Biochemist: The target is an N-sulphoglucosamine sulphohydrolase C-terminal domain-containing protein from Protostomia.

Target sequence: MGYSMVSRDYRYTEWIGFDTTNFRRNWTNVYARELYNLNSDPREDSNVANSPKYKDLVIALSSRLRELVEN

Starting nanobody: EVQLQASGGGFVQPGGSLRLSCAASGSTISNYEIGWFRQAPGKEREFVSAIASGSSSTSYYADSVKGRFTISRDNSKNTVYLQMNSLRAEDTATYYCAPLGTLAGGKNYDYWGQGTQVTVSS

All structures and effects on binding discussed here are computed predictions, untested by experiment.

Numbering each chain sequentially, the first variant changes the binder's Tyr32 to Trp in CDR1. What happens?

Structural biologist: Tyr32 only grazes the target's Arg64. The variant scores about level with the starting design, which remains our reference, the best design so far. Trp32 also just brushes Arg64, so the larger ring seems to add little. Elsewhere, the binder's Glu33 loses its hydrogen bond to the Arg64 backbone, and its Phe37 loses contact with target Leu57.

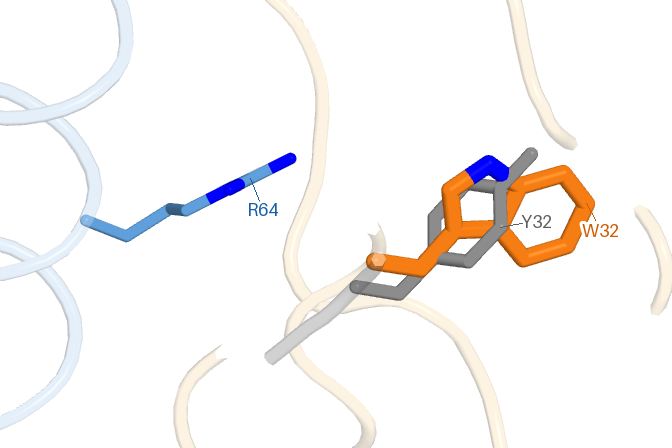
Tyr32 to Trp beside target Arg64, with the old side chain gray, the new one orange and target residues blue. These views use one predicted model apiece and draw its polar contacts as dashes; the description keeps to bonds found in a majority of the models.

Biochemist: What about Thr102 to Trp, in CDR3?

Structural biologist: Thr102 makes a backbone-to-backbone hydrogen bond with the target's Val6. This variant is predicted to bind far worse, and has no reliable placement on the target. In this sequence, the bulky ring may be hard to accommodate while the backbones stay paired.

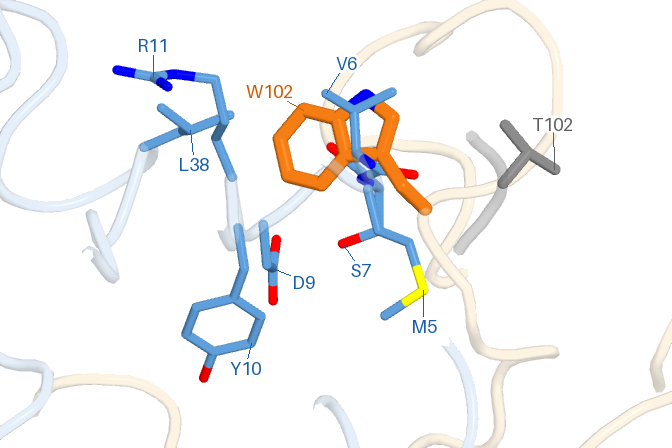
Thr102 to Trp, overlaid on the reference pose near target Met5, Val6 and Ser7.

Biochemist: Suppose Thr102 to Trp comes with Tyr32 to Glu.

Structural biologist: That alters both the light contact with target Arg64 and the residue paired with target Val6. The combination scores far below the reference, with no dependable binding geometry. An acid at position 32 is evidently not enough to make the tryptophan acceptable.

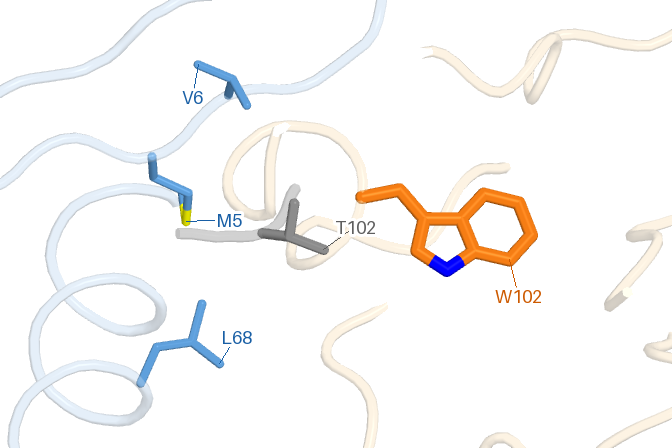
Thr102 to Trp in the double variant, overlaid on the reference pose by target Met5, Val6 and Leu68.

Biochemist: How do Leu103 to Phe and Asp110 to Gln fare, both in CDR3?

Structural biologist: Leu103 rests against target Leu68, while Asp110 touches target Ser7 and hydrogen-bonds to the backbone of Arg8. Predicted binding is far worse, and the pose is uncertain. The ring could crowd the helix, or the acid could be missed near Arg8; the pair doesn't separate these possibilities.

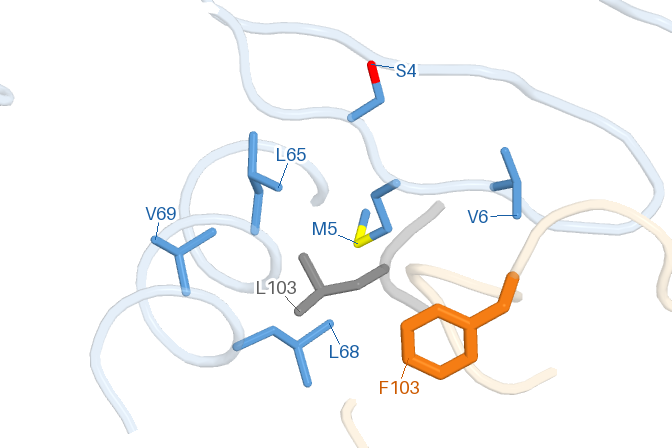
Leu103 to Phe, superimposed on the reference pose near target Leu65, Leu68 and Val69.

Biochemist: And Tyr32 to His with Gly101 to Tyr?

Structural biologist: Tyr32 skims target Arg64. Gly101, in CDR3, lies between the target's Met5, Val6 and Ser7 and its helical Arg64 and Leu68, touching each lightly. The variant scores far below the reference and finds no convincing pose. I suspect there is too little room for tyrosine, though the histidine may contribute.

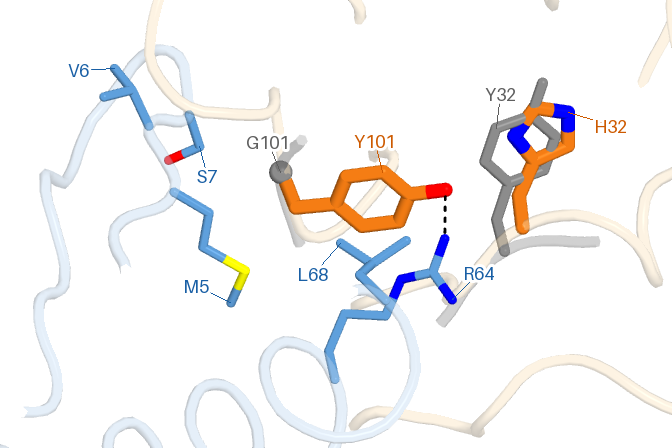
Gly101 to Tyr and Tyr32 to His, with target Met5, Val6, Ser7, Arg64 and Leu68.

Biochemist: What comes of Gly101 to Leu plus Leu103 to Trp?

Structural biologist: Both original residues neighbor target Leu68, with Leu103 packed against it. This pair is predicted to bind far worse. Its contacts can't be assigned with confidence, but enlarging both residues plausibly overfills the space between loop and target.

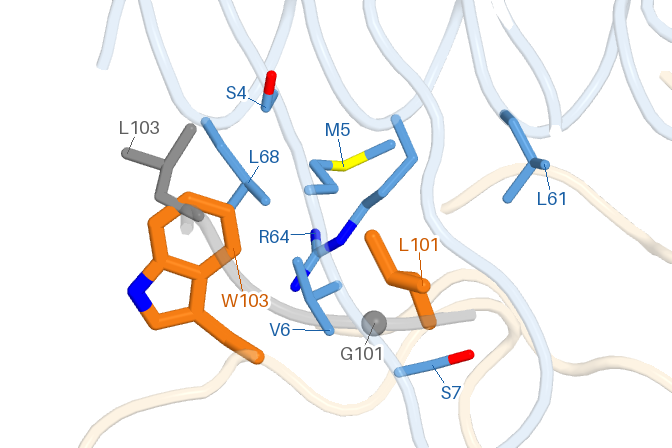
Gly101 to Leu and Leu103 to Trp near target Met5, Leu61, Arg64 and Leu68.

Biochemist: Take Leu100 to Ile together with Gly101 to Met.

Structural biologist: Leu100, also in CDR3, nestles against Ala60 and Leu61 of the target helix, next to the glycine's light contacts. The result falls far below the reference, without a trustworthy pose. Isoleucine's branching near the backbone or methionine's length could disturb the fit.

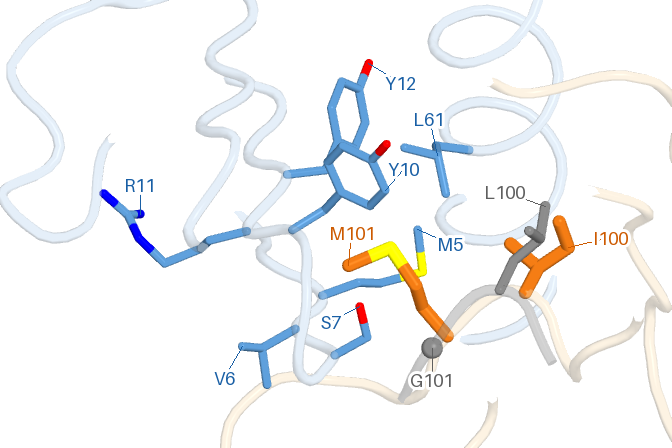
Gly101 to Met and Leu100 to Ile near target Met5, Val6, Ser7 and Leu61.

Biochemist: What does Gly101 to His do alone?

Structural biologist: It puts a ring where glycine sits between the target's strand and helix. The variant scores below the reference, and its placement is unreliable. With no accompanying substitution, this is more direct evidence that the position needs glycine's small size or backbone freedom.

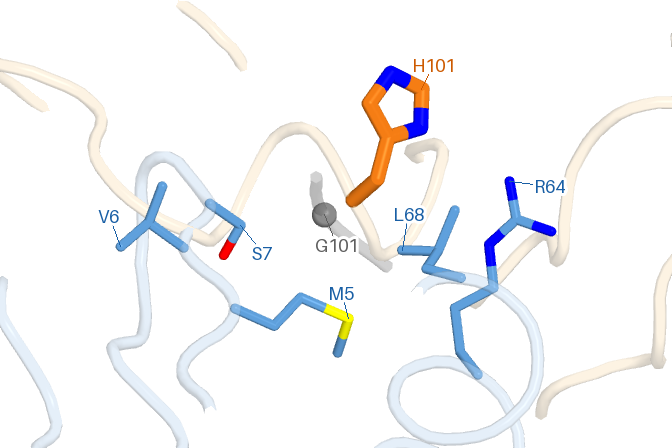
Gly101 to His, overlaid on the reference pose among target Met5, Val6, Ser7, Arg64 and Leu68.

Biochemist: How about Leu100 to Phe with Asn108 to Lys?

Structural biologist: Leu100 contacts target Ala60 and Leu61, and Asn108, further along CDR3, leans on target Ser7. Binding is predicted to be far worse, with no clear pose. The ring may fit poorly, or the lysine may be unwelcome near target Arg8.

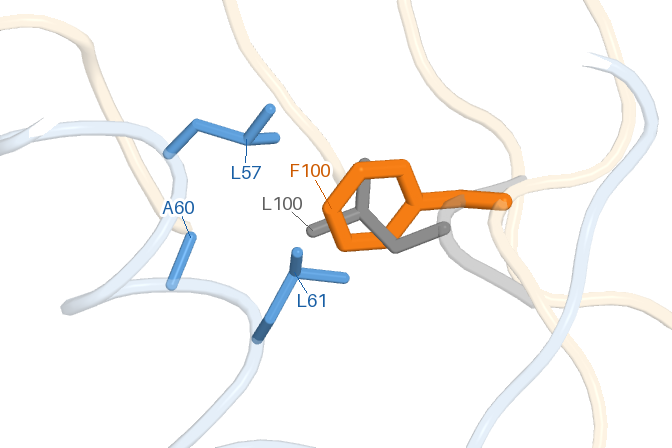
Leu100 to Phe beside target Leu57, Ala60 and Leu61.

Biochemist: And Leu100 to Tyr by itself?

Structural biologist: Only the leucine against target Ala60 and Leu61 changes, and the variant scores far below the reference. No credible complex emerges. This nonpolar patch probably suits leucine's shape better than a long, rigid ring with a polar tip.

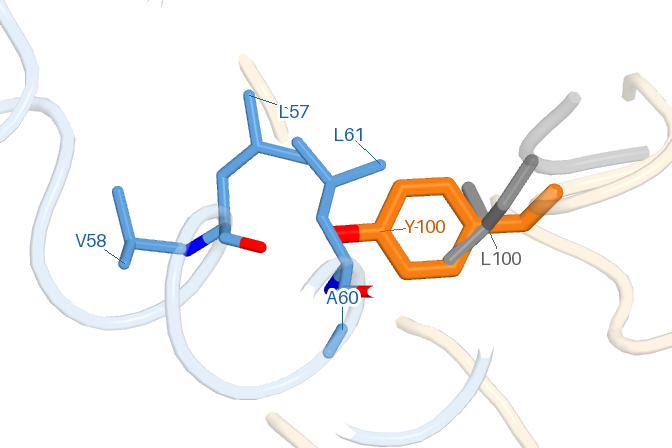
Leu100 to Tyr, superimposed on the reference pose by target Leu57, Ala60 and Leu61.

Biochemist: What happens with Gly101 to Lys and Thr102 to Val?

Structural biologist: The glycine lies close to target Arg64, and the threonine pairs with the backbone of target Val6. The variant is predicted to bind far worse, leaving the geometry unresolved. Valine is about threonine's size, so I suspect the lysine, which brings bulk and positive charge near an arginine.

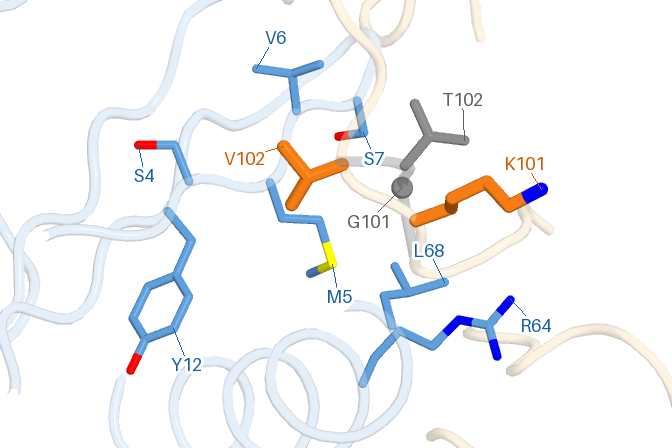
Thr102 to Val and Gly101 to Lys, overlaid on the reference pose near target Val6, Arg64 and Leu68.

Biochemist: Consider Glu33 to Phe in CDR1 and Ala50 to Leu in CDR2.

Structural biologist: Glu33 lies against target Arg64 and hydrogen-bonds to its backbone; Ala50 just reaches target Ala60. Together the substitutions score far below the reference, with no reliable arrangement. Two bulkier side chains facing the same helix may push it away.

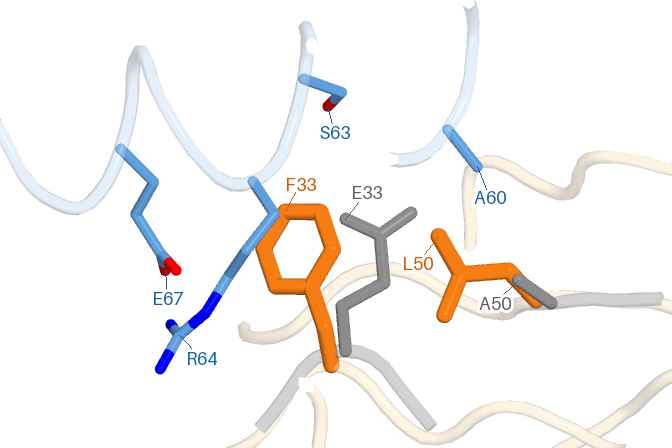
Glu33 to Phe and Ala50 to Leu, with target Ala60, Ser63, Arg64 and Glu67.

Biochemist: What about Tyr32 to Glu alone?

Structural biologist: The tyrosine makes only that glancing contact with target Arg64. This variant is predicted to bind better and becomes the reference. Glu32 forms a salt bridge with Arg64, which likely outweighs two costs: the binder's Glu33 loses its hydrogen bond to the Arg64 backbone and now sits near the target's similarly charged Glu67.

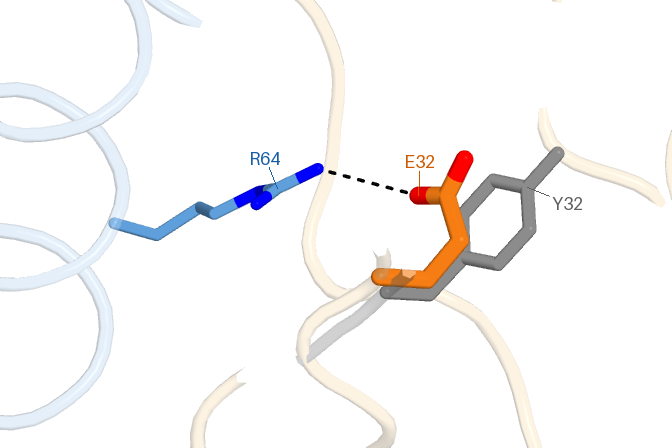
Tyr32 to Glu beside target Arg64.

Biochemist: With Glu32 carried forward, what do Glu33 to Met and Thr102 to Trp do?

Structural biologist: Glu33 touches target Arg64 close to Glu67, and Thr102 has its backbone bond to target Val6. The variant scores far above the reference, so both substitutions are kept. Met33 packs against target Ala60 and Arg64, removing the acid near Glu67. Trp102 retains the backbone bond and adds packing against target Val6 and Ser7, though the binder's Trp112 loses contact with target Asp9.

The earlier variant with Glu32 and Trp102 differs from this one only at position 33, so methionine makes the difference in that setting, perhaps by relieving repulsion and adding nonpolar contact. How much the tryptophan itself contributes is unknown.

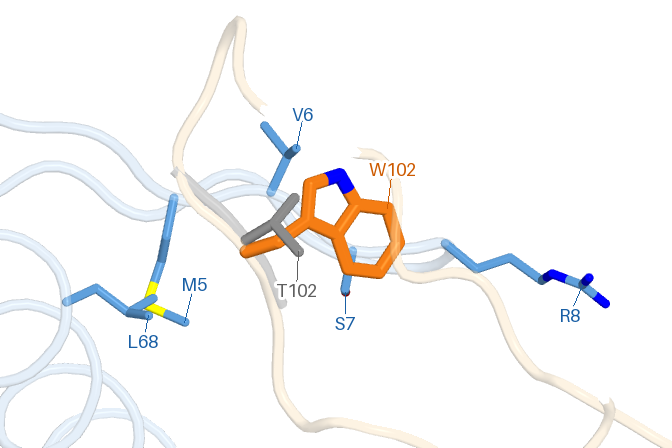
Thr102 to Trp near target Met5, Val6, Ser7, Arg8 and Leu68.

Biochemist: How does Ser53 to Glu, in CDR2, compare?

Structural biologist: Ser53 hydrogen-bonds to target Glu67. The substitution is predicted to bind worse and is dropped. Glu53 gains a salt bridge to target Arg64 but also presses against Glu67. Losing the hydrogen bond and bringing two acids together may cost more here than the bridge returns.

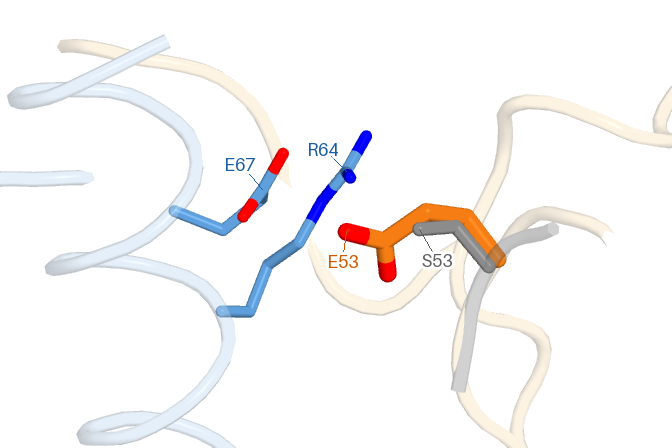
Ser53 to Glu with target Arg64 and Glu67.

Biochemist: And Ser53 to Glu combined with Tyr109 to Lys in CDR3?

Structural biologist: Ser53 has that bond to target Glu67, while Tyr109 makes no consistent target contact. The pair scores above the reference and replaces it. Glu53 makes the same contacts as in the previous variant, and Lys109 sits near target Arg64, another positive charge. The lysine therefore helps when Glu53 is present, but the contacts don't explain why.

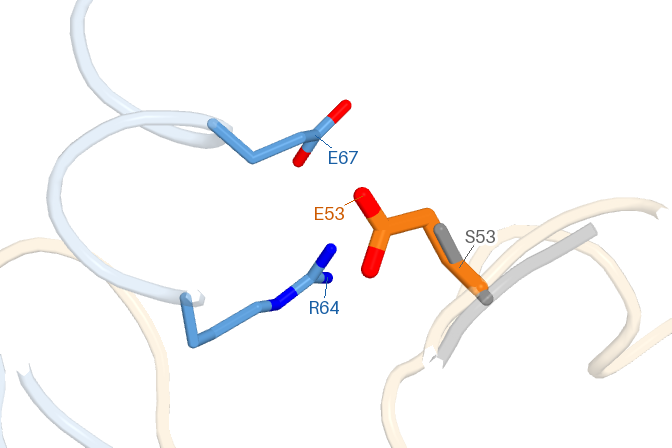
Ser53 to Glu in the double variant, with target Arg64 and Glu67.

Biochemist: From there, what about Gly101 to Val and Trp102 to Leu?

Structural biologist: Gly101 lightly touches the target's strand and helix, and Trp102 covers target Val6 and Ser7. Predicted binding is far worse, with no well-defined pose. Valine may crowd the glycine's space, and leucine may supply less packing than tryptophan.

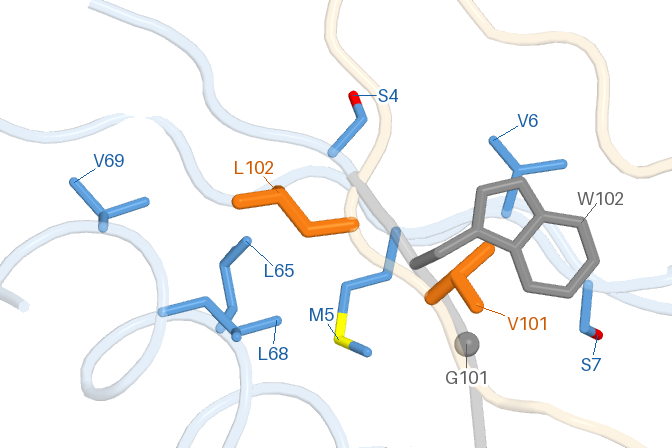
Trp102 to Leu and Gly101 to Val near target Met5, Val6, Ser7 and Leu68.

Biochemist: What follows from Trp102 to Ala with Ala104 to Leu?

Structural biologist: Both CDR3 residues pack against the target strand and pair with its backbone, Trp102 at Val6 and Ala104 at Ser4. The variant scores far below the reference. Ala102 has no persistent contact, while Leu104 lies against target Tyr10, Asn37, Tyr54 and Leu57, with a backbone hydrogen bond to Asn37. The binder's Asp110 stops packing against target Arg8, and its Lys109 leaves target Arg64. The loop appears to shift, and its new contacts seem not to repay the lost strand pairing.

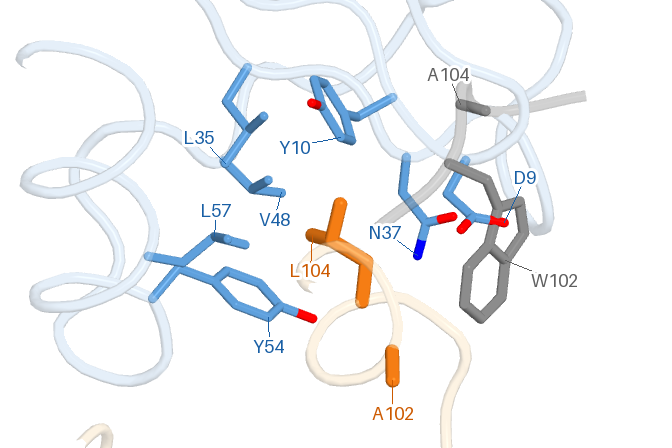
Ala104 to Leu and Trp102 to Ala near target Tyr10, Asn37, Tyr54 and Leu57, with the reference overlaid on the variant's pose.

Biochemist: And Leu100 to Phe with Leu103 to Met?

Structural biologist: These leucines meet the target helix, the first at Ala60 and Leu61, the second at Leu68. The variant is predicted to bind far worse and cannot be placed confidently. That fits the other results with a ring at position 100, although methionine may share the blame.

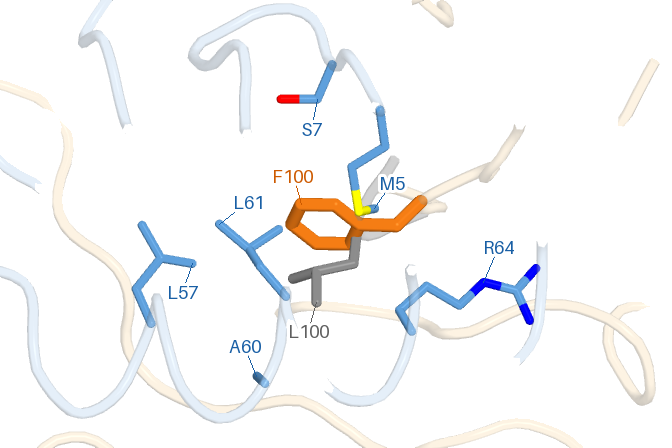
Leu100 to Phe, overlaid on the reference pose near target Leu57, Ala60, Leu61 and Arg64.

Biochemist: Which design is best overall?

Structural biologist: The one carrying Tyr32 to Glu, Glu33 to Met, Ser53 to Glu, Thr102 to Trp and Tyr109 to Lys. It scores far above the start, and its interface is confidently predicted.

Its sequence is: EVQLQASGGGFVQPGGSLRLSCAASGSTISNEMIGWFRQAPGKEREFVSAIAEGSSSTSYYADSVKGRFTISRDNSKNTVYLQMNSLRAEDTATYYCAPLGWLAGGKNKDYWGQGTQVTVSS

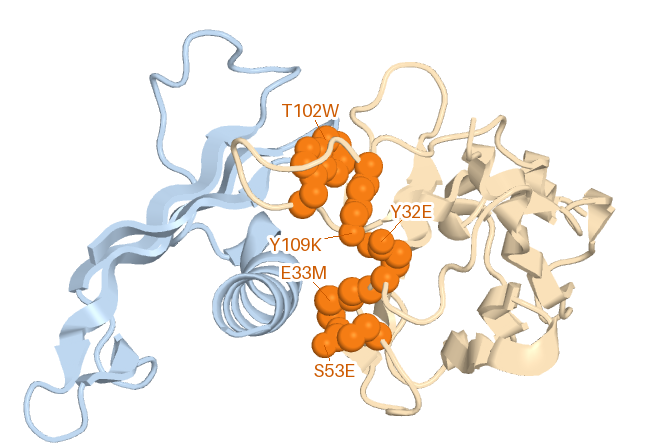
The whole final complex, with the target pale blue, the binder pale orange and side chains that differ from the start as orange spheres.

Biochemist: So what does this target want from a binder?

Structural biologist: The predictions favor an acid at binder position 32 to pair with target Arg64, and a flexible nonpolar methionine at 33 to lie against it. In CDR3, they favor backbone pairing from 102 and 104 to target Val6 and Ser4, glycine at 101, and leucines at 100 and 103 against the helix. Some choices depend on context: the binder's Trp102 is favored only alongside Met33, and its Glu53 only alongside Lys109.

The binder's Asp110 forms a salt bridge with target Arg8. Its framework, never varied here, also supplies modeled contacts: Phe47, Tyr60 and Trp112 provide aromatic packing, while Glu44, Arg45, Asp63 and Lys66 pair with target Lys53, Asp9, Lys55 and Asp56, respectively.

The predictions argue against aromatic rings at binder position 100, added bulk at 101, and changes that pull CDR3 off the target strand.